Engineer: The starting design is an antibody Fv against an ANTAR domain-containing protein from Nitrospirota, possibly just one domain of it.

Target: MSNRPKDGQAEQDRMAANLRRGIELTELALALRLAVLRQRKPECTMKDVMHEIRLAKEQAWRPSRS

Starting design: VH: QVQLVQSGAEVKKPGSSVKVSCKASGGTFGTDGISWVRQAPGQGLEWMGWIIRLVRRKNYAQKFQGRVIITADESSNTAYMELNSLKSEDTAVYYCAKRSITVNLAEIDLYFDPFPIWGQGTMVTVSS VL: DIVLTQTPLSLPVSLGDQASISCRSSQSLLDSNGNNRLHWYLQKPGQSPKLLIYKASNRDSGVPDRFSGSGSGTDFTLKISRVEAEDLGVYFCSQSYQPLHSTFGAGTKLELK

Modelled complex:
Amino acid sequence: MSNRPKDGQAEQDRMAANLRRGIELTELALALRLAVLRQRKPECTMKDVMHEIRLAKEQAWRPSRS
Amino acid sequence: QVQLVQSGAEVKKPGSSVKVSCKASGGTFGTDGISWVRQAPGQGLEWMGWIIRLVRRKNYAQKFQGRVIITADESSNTAYMELNSLKSEDTAVYYCAKRSITVNLAEIDLYFDPFPIWGQGTMVTVSS
Amino acid sequence: DIVLTQTPLSLPVSLGDQASISCRSSQSLLDSNGNNRLHWYLQKPGQSPKLLIYKASNRDSGVPDRFSGSGSGTDFTLKISRVEAEDLGVYFCSQSYQPLHSTFGAGTKLELK
Repeated sequence: MSNRPKDGQAEQDRMAANLRRGIELTELALALRLAVLRQRKPECTMKDVMHEIRLAKEQAWRPSRS
Repeated sequence: QVQLVQSGAEVKKPGSSVKVSCKASGGTFGTDGISWVRQAPGQGLEWMGWIIRLVRRKNYAQKFQGRVIITADESSNTAYMELNSLKSEDTAVYYCAKRSITVNLAEIDLYFDPFPIWGQGTMVTVSS
Repeated sequence: DIVLTQTPLSLPVSLGDQASISCRSSQSLLDSNGNNRLHWYLQKPGQSPKLLIYKASNRDSGVPDRFSGSGSGTDFTLKISRVEAEDLGVYFCSQSYQPLHSTFGAGTKLELK
């Protein structure tokens, strides 16, 4: 039997909403990158996107400048 | 430089619909998001929704859910905003605005640029 | 939704004055990368909004250096060191912290006394 107060339920709902938002953004980022690749190579798949992510992680260490 | 050119002013009766166009000139939409923002006379800016054509994703502000339809046509480089069941309080200038969406591959993250490019606006007047 | 509250709503000035406009957010706009996703626009009479400042403090291309933005988290300020006639209009803050949503402040009208 749960004895959590109402404030606890509101915080759990907020945390769940934040998690869903994060998942939606990740899915959108992957979809956008795949769509960009497919503009040049229509046969590209998510495997090609994952390969690019792997390479980007290997190269990433420099601070960003505008 | 891409420019956004909108359709001309419209006068509408209550209960009718309006469809405003927004054409990209000097380029394409690409991966950019197109948002619709309105401004009633003497009032601030109210975001209505967006579309990213390349991935067929759209989202509407809750206030307009059920009344607004945002679409895009790749072959004509044109986005559209249709607002149904018009009321007098829908009298406003309707803007389209373009923002870049940058994918950070290493972090699998998105950066949404602010709106650097706006259309000229389309006045929609709703009166009996 | 994130609420942006601008003060003042009207700011009468004389040319040459310093002007200061505040934008307060109902929640922090500081993202995990250390960027404040708060932006400033100017809408001159009869024109579309134009971007002035992005990410709290960065001037957009072609924006004079008399414009400066500052602040972090929930409190942000736009300053104009010496107001010129071309600076008159309505200033809006806007946030890009929420994914795929935009919120604008109500605007601050910079006008002559």

How does it sit?

Analyst: Every structure and binding outcome here is computed, with nothing measured. Numbering is sequential along each chain, and residues without a VH or VL label are the target's.

The Fv lies against a helical surface. In CDR-H2, VH Ile52, Leu54, Val55 and Arg57 cover the stretch from Leu28 to Gln39. CDR-H3 spans Leu28 to Arg33 and reaches Ile53, Ala56 and Lys57, while VL Pro99 in CDR-L3 meets Leu25.

Engineer: Take VH Arg57Lys, Ile101Leu and Leu105Ala. The old residues touch Leu28, Leu32, and Arg33 with Ile53, respectively. Is this candidate worth keeping?

Analyst: No, predicted binding declines. No reliable pose emerges, so contacts cannot show which mutation is responsible.

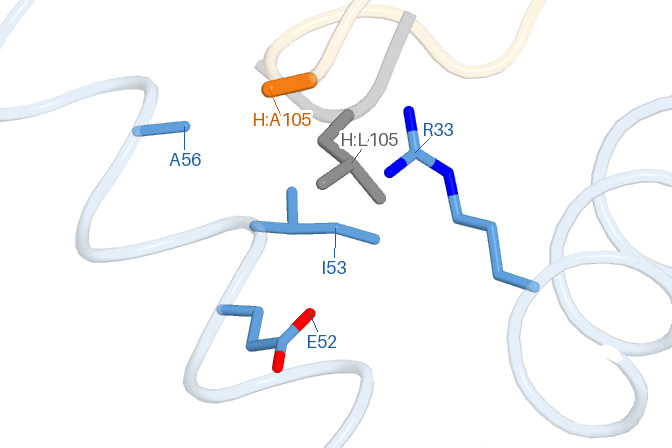
VH Leu105Ala near Arg33 and Ile53, with old side chains gray, new ones orange and target residues blue in these close-ups. These views use one predicted model apiece and draw its polar contacts as dashes; the discussion ignores those that don't recur across predictions.

Engineer: VH Asp109 grazes Ala29, and VH Leu110 rests on Leu28 and Ala29. Are Asp109Glu and Leu110Gln tolerated?

Analyst: Yes, with predicted affinity about unchanged. The glutamate stays peripheral. The glutamine keeps both contacts and hydrogen-bonds to the Leu25 backbone, perhaps offsetting VH Ile52's loss of Leu28. Neither mutation is kept.

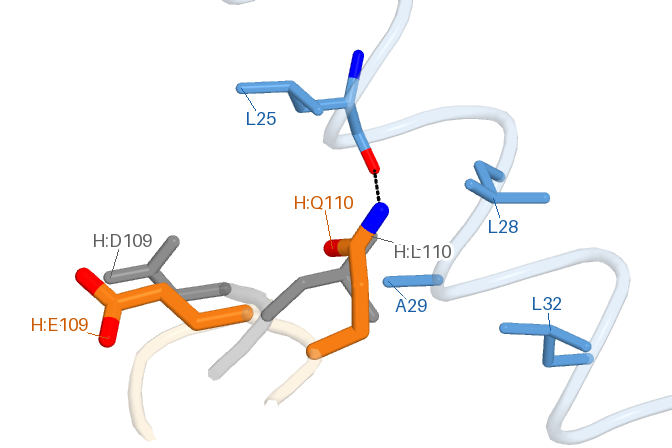
VH Asp109Glu and Leu110Gln near Leu25, Leu28 and Ala29.

Engineer: VH Ile108 contacts Leu30 and Ile53. Could Ile108Leu, with VH Leu110Val beside Leu28 and Ala29, boost binding?

Analyst: No, it likely stays level. The leucine trades Leu30 for Thr26, including a backbone hydrogen bond, and the valine adds Leu25. These similar hydrophobic residues seem interchangeable as a pair, so the starting design stays.

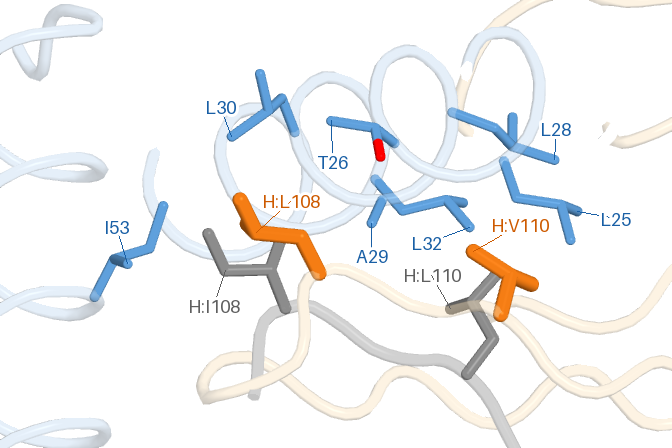
VH Ile108Leu and Leu110Val near Thr26, Leu28 and Ile53.

Engineer: Does binding rise with VH Leu105Lys alone, replacing the leucine against Arg33 and Ile53?

Analyst: No, it is predicted to fall. The lysine makes a backbone hydrogen bond to Arg33 but loses the packing. VH Val103 leaves Ala29 and Leu32, and VH Ala106 loses its bond to Lys57. Positive charge beside Arg33 may unsettle the loop.

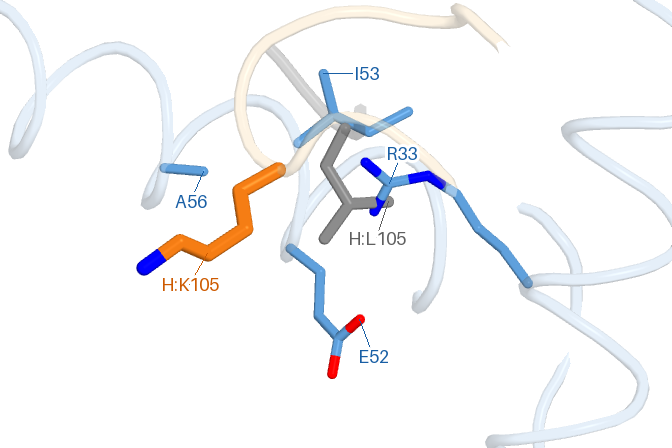
VH Leu105Lys near Arg33, Glu52 and Ile53.

Engineer: VH Ile34 in CDR-H1 has no steady contact, while VH Val55 touches Ala31 and Leu32. Are Ile34Leu and Val55Ile worth adopting?

Analyst: Yes, predicted binding improves, making this the best design so far. Both retain their predecessors' roles, but VH Thr31 gains Leu32, VH Leu54 gains Val36, and VH Arg57 forms a salt bridge with Glu27. Despite some lost packing elsewhere, the loops may sit more snugly. Either mutation could be responsible.

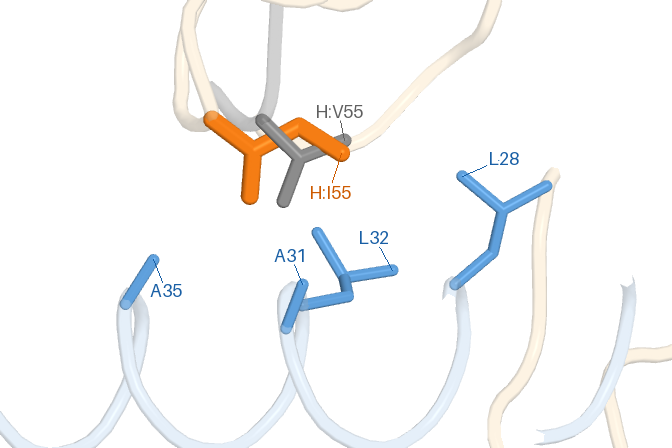
VH Val55Ile near Ala31 and Leu32.

Engineer: VH Ile52 now skims Leu32, and VH Ile55 lies on Ala31 and Leu32. Are Ile52Leu and Ile55Tyr tolerated?

Analyst: No, predicted affinity drops sharply, and the pose becomes uncertain. Tyrosine may be too large for a spot suited to valine or isoleucine, though the leucine could contribute.

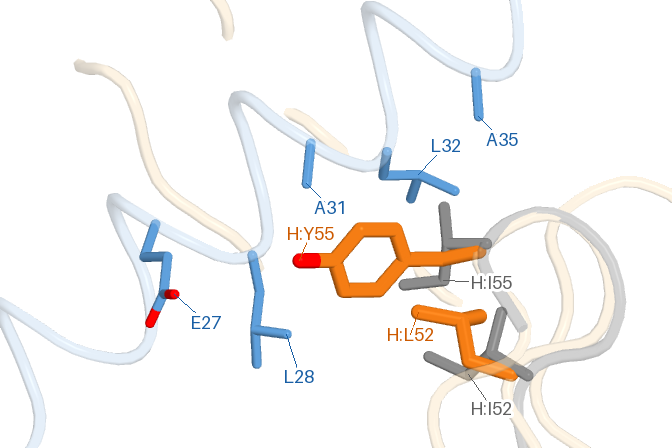
VH Ile52Leu and Ile55Tyr near Leu28, Ala31 and Leu32.

Engineer: VL Arg37 sits near the like-charged Arg21. VL Tyr97 hydrogen-bonds to Ala17, Asn18 and Arg21. Could Arg37Trp and Tyr97Trp strengthen binding?

Analyst: No, it likely holds level, so neither is kept. VL Trp37 hardly reaches Arg21, while VL Trp97 packs against all three residues but bonds only to Arg21. Reduced repulsion and added packing may balance the lost hydrogen bonds.

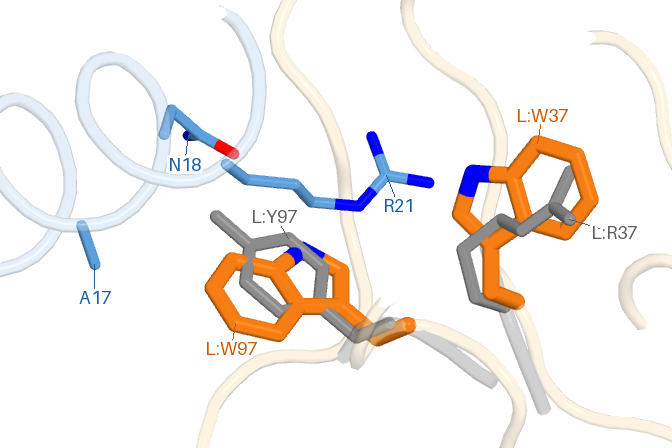
VL Arg37Trp and Tyr97Trp near Ala17, Asn18 and Arg21.

Engineer: Does binding rise with VH Arg57Asn plus VL Tyr97Asp and Pro99Ile? The arginine pairs with Glu27, the tyrosine has those hydrogen bonds, and the proline touches Arg21, Glu24 and Leu25.

Analyst: No, the prediction is a fall. The asparagine and isoleucine both meet Leu28, and the aspartate only brushes Arg21. Losing the salt bridge and the tyrosine's network together is a plausible cause.

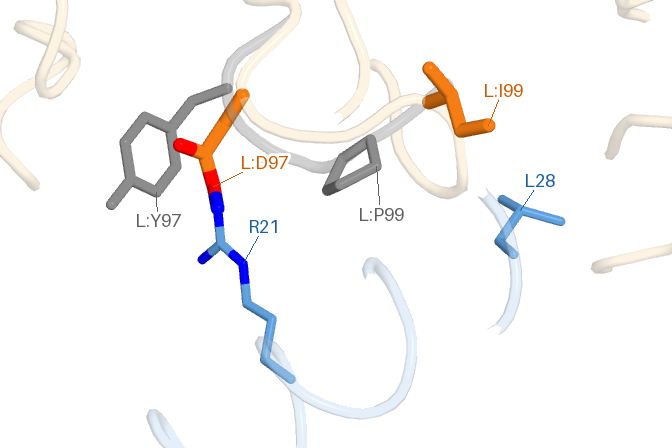
VL Tyr97Asp and Pro99Ile near Arg21 and Leu28, with the old binder overlaid on the new pose.

Engineer: VH Leu105 now touches Arg33, and VH Leu110 covers Leu25, Leu28 and Ala29. Would Leu105Ile and Leu110Tyr be worth keeping?

Analyst: No, modelled binding declines. Both keep those contacts, and the isoleucine adds Ile53, but the loop's backbone hydrogen bonds to Lys57 and Thr26 disappear. Altered branching or added bulk may displace CDR-H3.

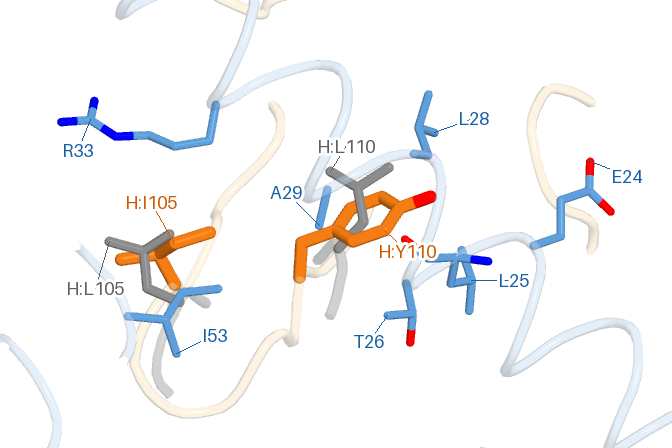
VH Leu105Ile and Leu110Tyr near Leu25, Arg33 and Ile53.

Engineer: VH Ala106 touches Ala56 and bonds through its backbone to Lys57. VL Leu30 grazes Asn18, and VL Ser96 grazes Arg21. Are VH Ala106Tyr, VL Leu30Glu and VL Ser96Tyr tolerated?

Analyst: Yes, and predicted affinity even improves, so this becomes the best design so far. VH Tyr106 keeps the bond and lies against Lys57 and Ala60. VL Glu30 gains a backbone hydrogen bond to Asn18, while VL Tyr96 remains marginal. Both ends of the interface may benefit, but the credit cannot be divided.

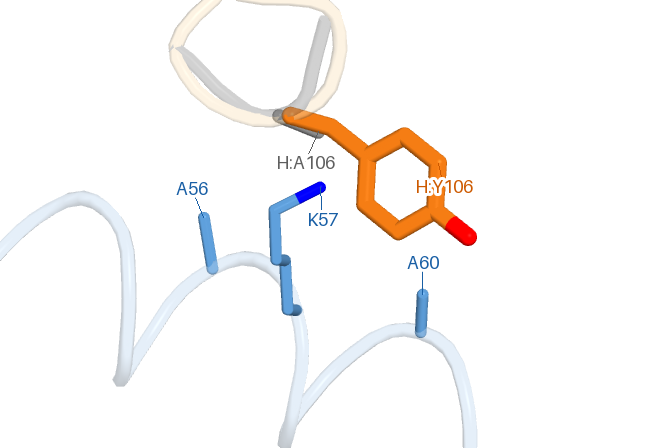
VH Ala106Tyr near Ala56, Lys57 and Ala60.

Engineer: Could VH Leu110Trp and VL Arg37Lys boost binding? The leucine contacts Leu28 and Ala29, and the arginine is still near Arg21.

Analyst: No, they likely reduce it. The tryptophan trades Leu28 for Leu25 and Thr26, and the lysine preserves the repulsion. VH Leu54 and Val103 both lose Leu32, suggesting that the large ring shifts the binder.

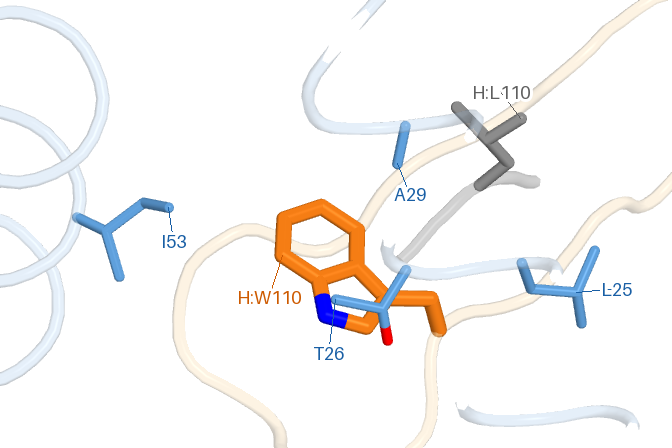
VH Leu110Trp near Leu25, Thr26 and Ala29, with the old binder overlaid on the new pose.

Engineer: VH Tyr106 rests on Lys57 and Ala60, and VL Tyr96 skims Arg21. Does binding rise with VH Tyr106Arg and VL Tyr96Lys?

Analyst: No, computed binding falls. The arginine keeps the backbone bond but moves its packing from Lys57 to Ala56, and the lysine makes no steady contact. Both add positive charge near basic target residues, which probably hurts.

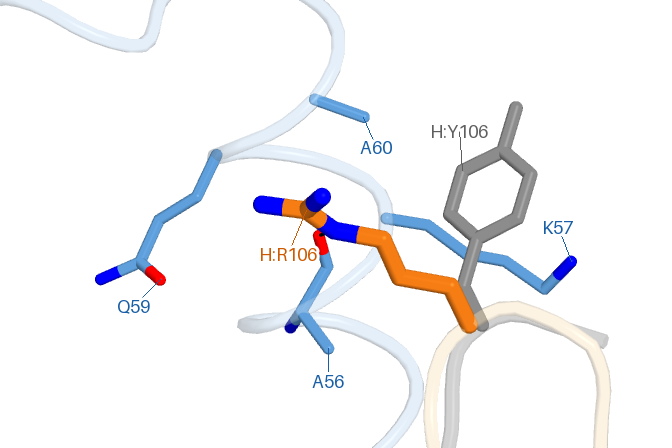
VH Tyr106Arg near Ala56, Lys57 and Ala60.

Engineer: VH Asp109 only brushes Leu25 and Ala29. Is Asp109Thr alone worth adopting?

Analyst: Yes, predicted binding improves, and it joins the best design so far. The contacts do not explain why: threonine touches just as lightly, and VL Asp31 even loses a salt bridge with Arg21. A small uncharged residue may suit these nonpolar neighbours better.

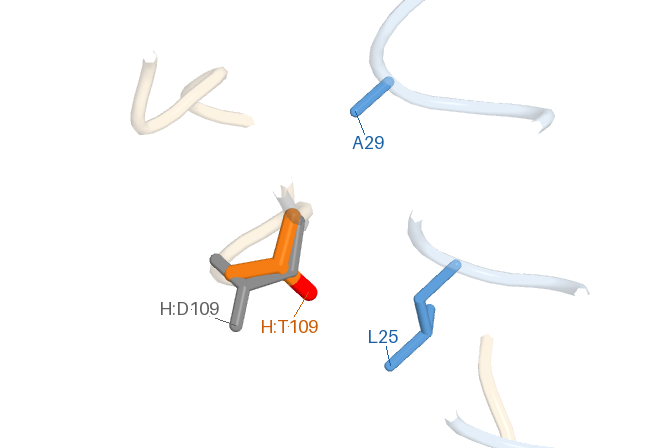
VH Asp109Thr near Leu25 and Ala29.

Engineer: VH Val103 contacts Ala29 and Leu32, VH Thr109 grazes Leu25 and Ala29, and VL Pro99 meets Leu25. Are VH Val103Thr, VH Thr109Ala and VL Pro99Gly tolerated?

Analyst: No, much predicted affinity is lost. All three replacements make only faint contact, and backbone bonds to Thr26 and Arg21 vanish. Reduced hydrophobic packing and a floppier CDR-L3 could both contribute.

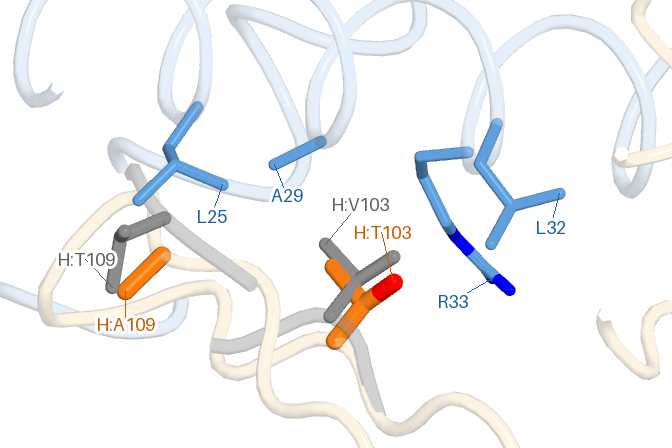
VH Val103Thr and Thr109Ala near Leu25, Ala29 and Leu32.

Engineer: VL Gln98 hardly reaches Arg21. Could Gln98Asp, together with VH Val103Ile at Ala29 and Leu32, boost binding?

Analyst: Yes, it likely does, and both enter the best design so far. The aspartate forms a salt bridge with Arg21, and the isoleucine packs against Leu32 and Arg33. Complementary charge and longer hydrophobic reach are both plausible contributors.

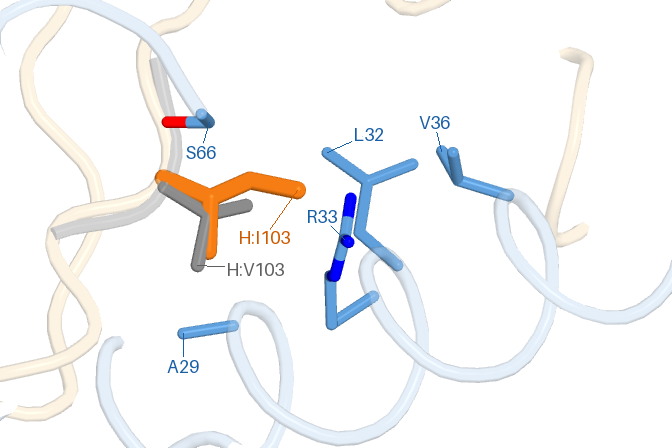
VH Val103Ile near Ala29, Leu32 and Arg33.

Engineer: VH Tyr106 holds Lys57, while VH Glu107 has no steady contact. Does binding rise with Tyr106Ser and Glu107Gln?

Analyst: No, it is expected to fall. The serine still bonds to Lys57 and touches Ala56, and the glutamine stays clear. Contacts with Glu52, Arg14 and Arg21 are lost elsewhere. The ring's surface or the negative charge may have helped position the binder.

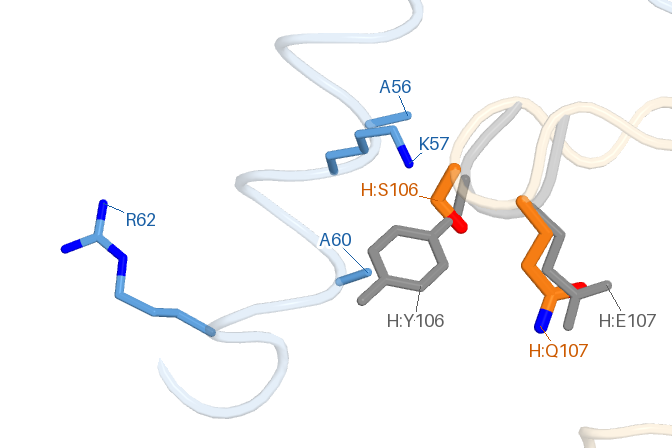
VH Tyr106Ser and Glu107Gln near Ala56 and Lys57.

Engineer: VH Thr102 has no steady contact, VH Ile103 meets Leu32 and Arg33, and VL Asp98 pairs with Arg21. Would VH Thr102Ala, VH Ile103Leu and VL Asp98Arg be worth keeping?

Analyst: No, predicted binding declines steeply. The alanine stays clear, the leucine trades Leu32 for Ala29, and the arginine loses contact. Reversing the charge opposite Arg21 is a likely cause, though it is not isolated.

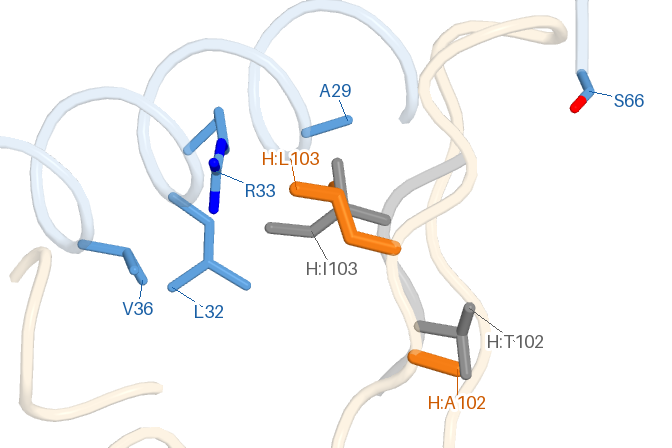
VH Thr102Ala and Ile103Leu near Ala29, Leu32 and Arg33.

Engineer: Are VH Ile103His and Thr109Leu tolerated? The isoleucine lies on Leu32 and Arg33, and the threonine skims Leu25 and Ala29.

Analyst: No, modelled affinity falls sharply. The histidine keeps both contacts and the leucine only grazes Ala29, but VH Tyr106 loses its bond to Lys57, and VL loses packing on Arg14 and Arg21. The polar ring or bulkier leucine may distort CDR-H3.

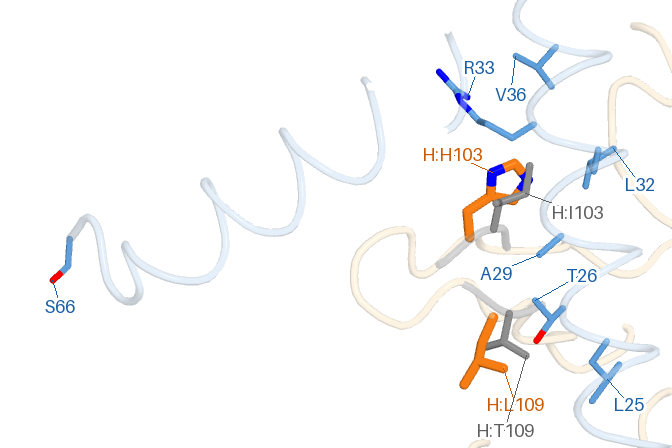
VH Ile103His and Thr109Leu near Ala29, Leu32 and Arg33.

Engineer: Which design is best overall?

Analyst: The one carrying VH Ile34Leu, Val55Ile, Val103Ile, Ala106Tyr and Asp109Thr, with VL Leu30Glu, Ser96Tyr and Gln98Asp. It is predicted to bind far better than the start, with a confidently modelled interface.

Final design: VH: QVQLVQSGAEVKKPGSSVKVSCKASGGTFGTDGLSWVRQAPGQGLEWMGWIIRLIRRKNYAQKFQGRVIITADESSNTAYMELNSLKSEDTAVYYCAKRSITINLYEITLYFDPFPIWGQGTMVTVSS VL: DIVLTQTPLSLPVSLGDQASISCRSSQSLEDSNGNNRLHWYLQKPGQSPKLLIYKASNRDSGVPDRFSGSGSGTDFTLKISRVEAEDLGVYFCSQYYDPLHSTFGAGTKLELK

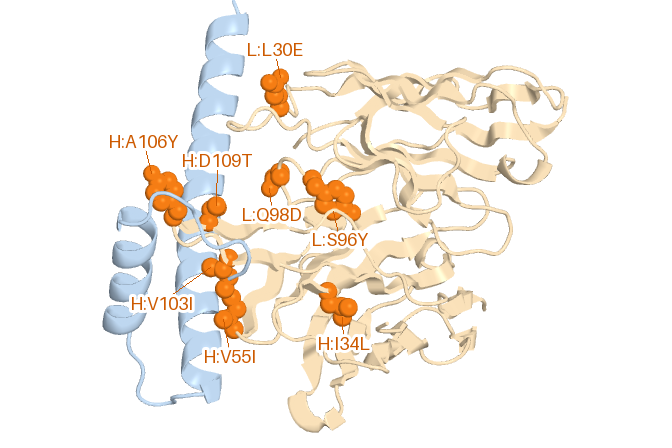
The whole final complex, with the target pale blue, the binder pale orange and side chains that differ from the start as orange spheres.

Engineer: What does this target want from a binder?

Analyst: The predictions favor medium aliphatic side chains along the face from Leu25 to Val36 and against Ile53: VH Leu54, Ile55, Ile103, Leu105, Ile108 and Leu110. Threonine suits the edge at VH 109, and tyrosine at VH 106 suits Lys57. CDR-H3's backbone bonds to Thr26 and Lys57 appear worth preserving. At Arg21, they favor an aromatic at VL 97 beside an acid at VL 98.

They disfavor added positive charge near Arg21, Arg33 or Lys57, large rings at VH 55 or 110, and polar residues at VH 103. Most of these lessons come from combined mutations, so the evidence for single positions is clearest for keeping lysine out of VH 105 and choosing threonine over aspartate at VH 109.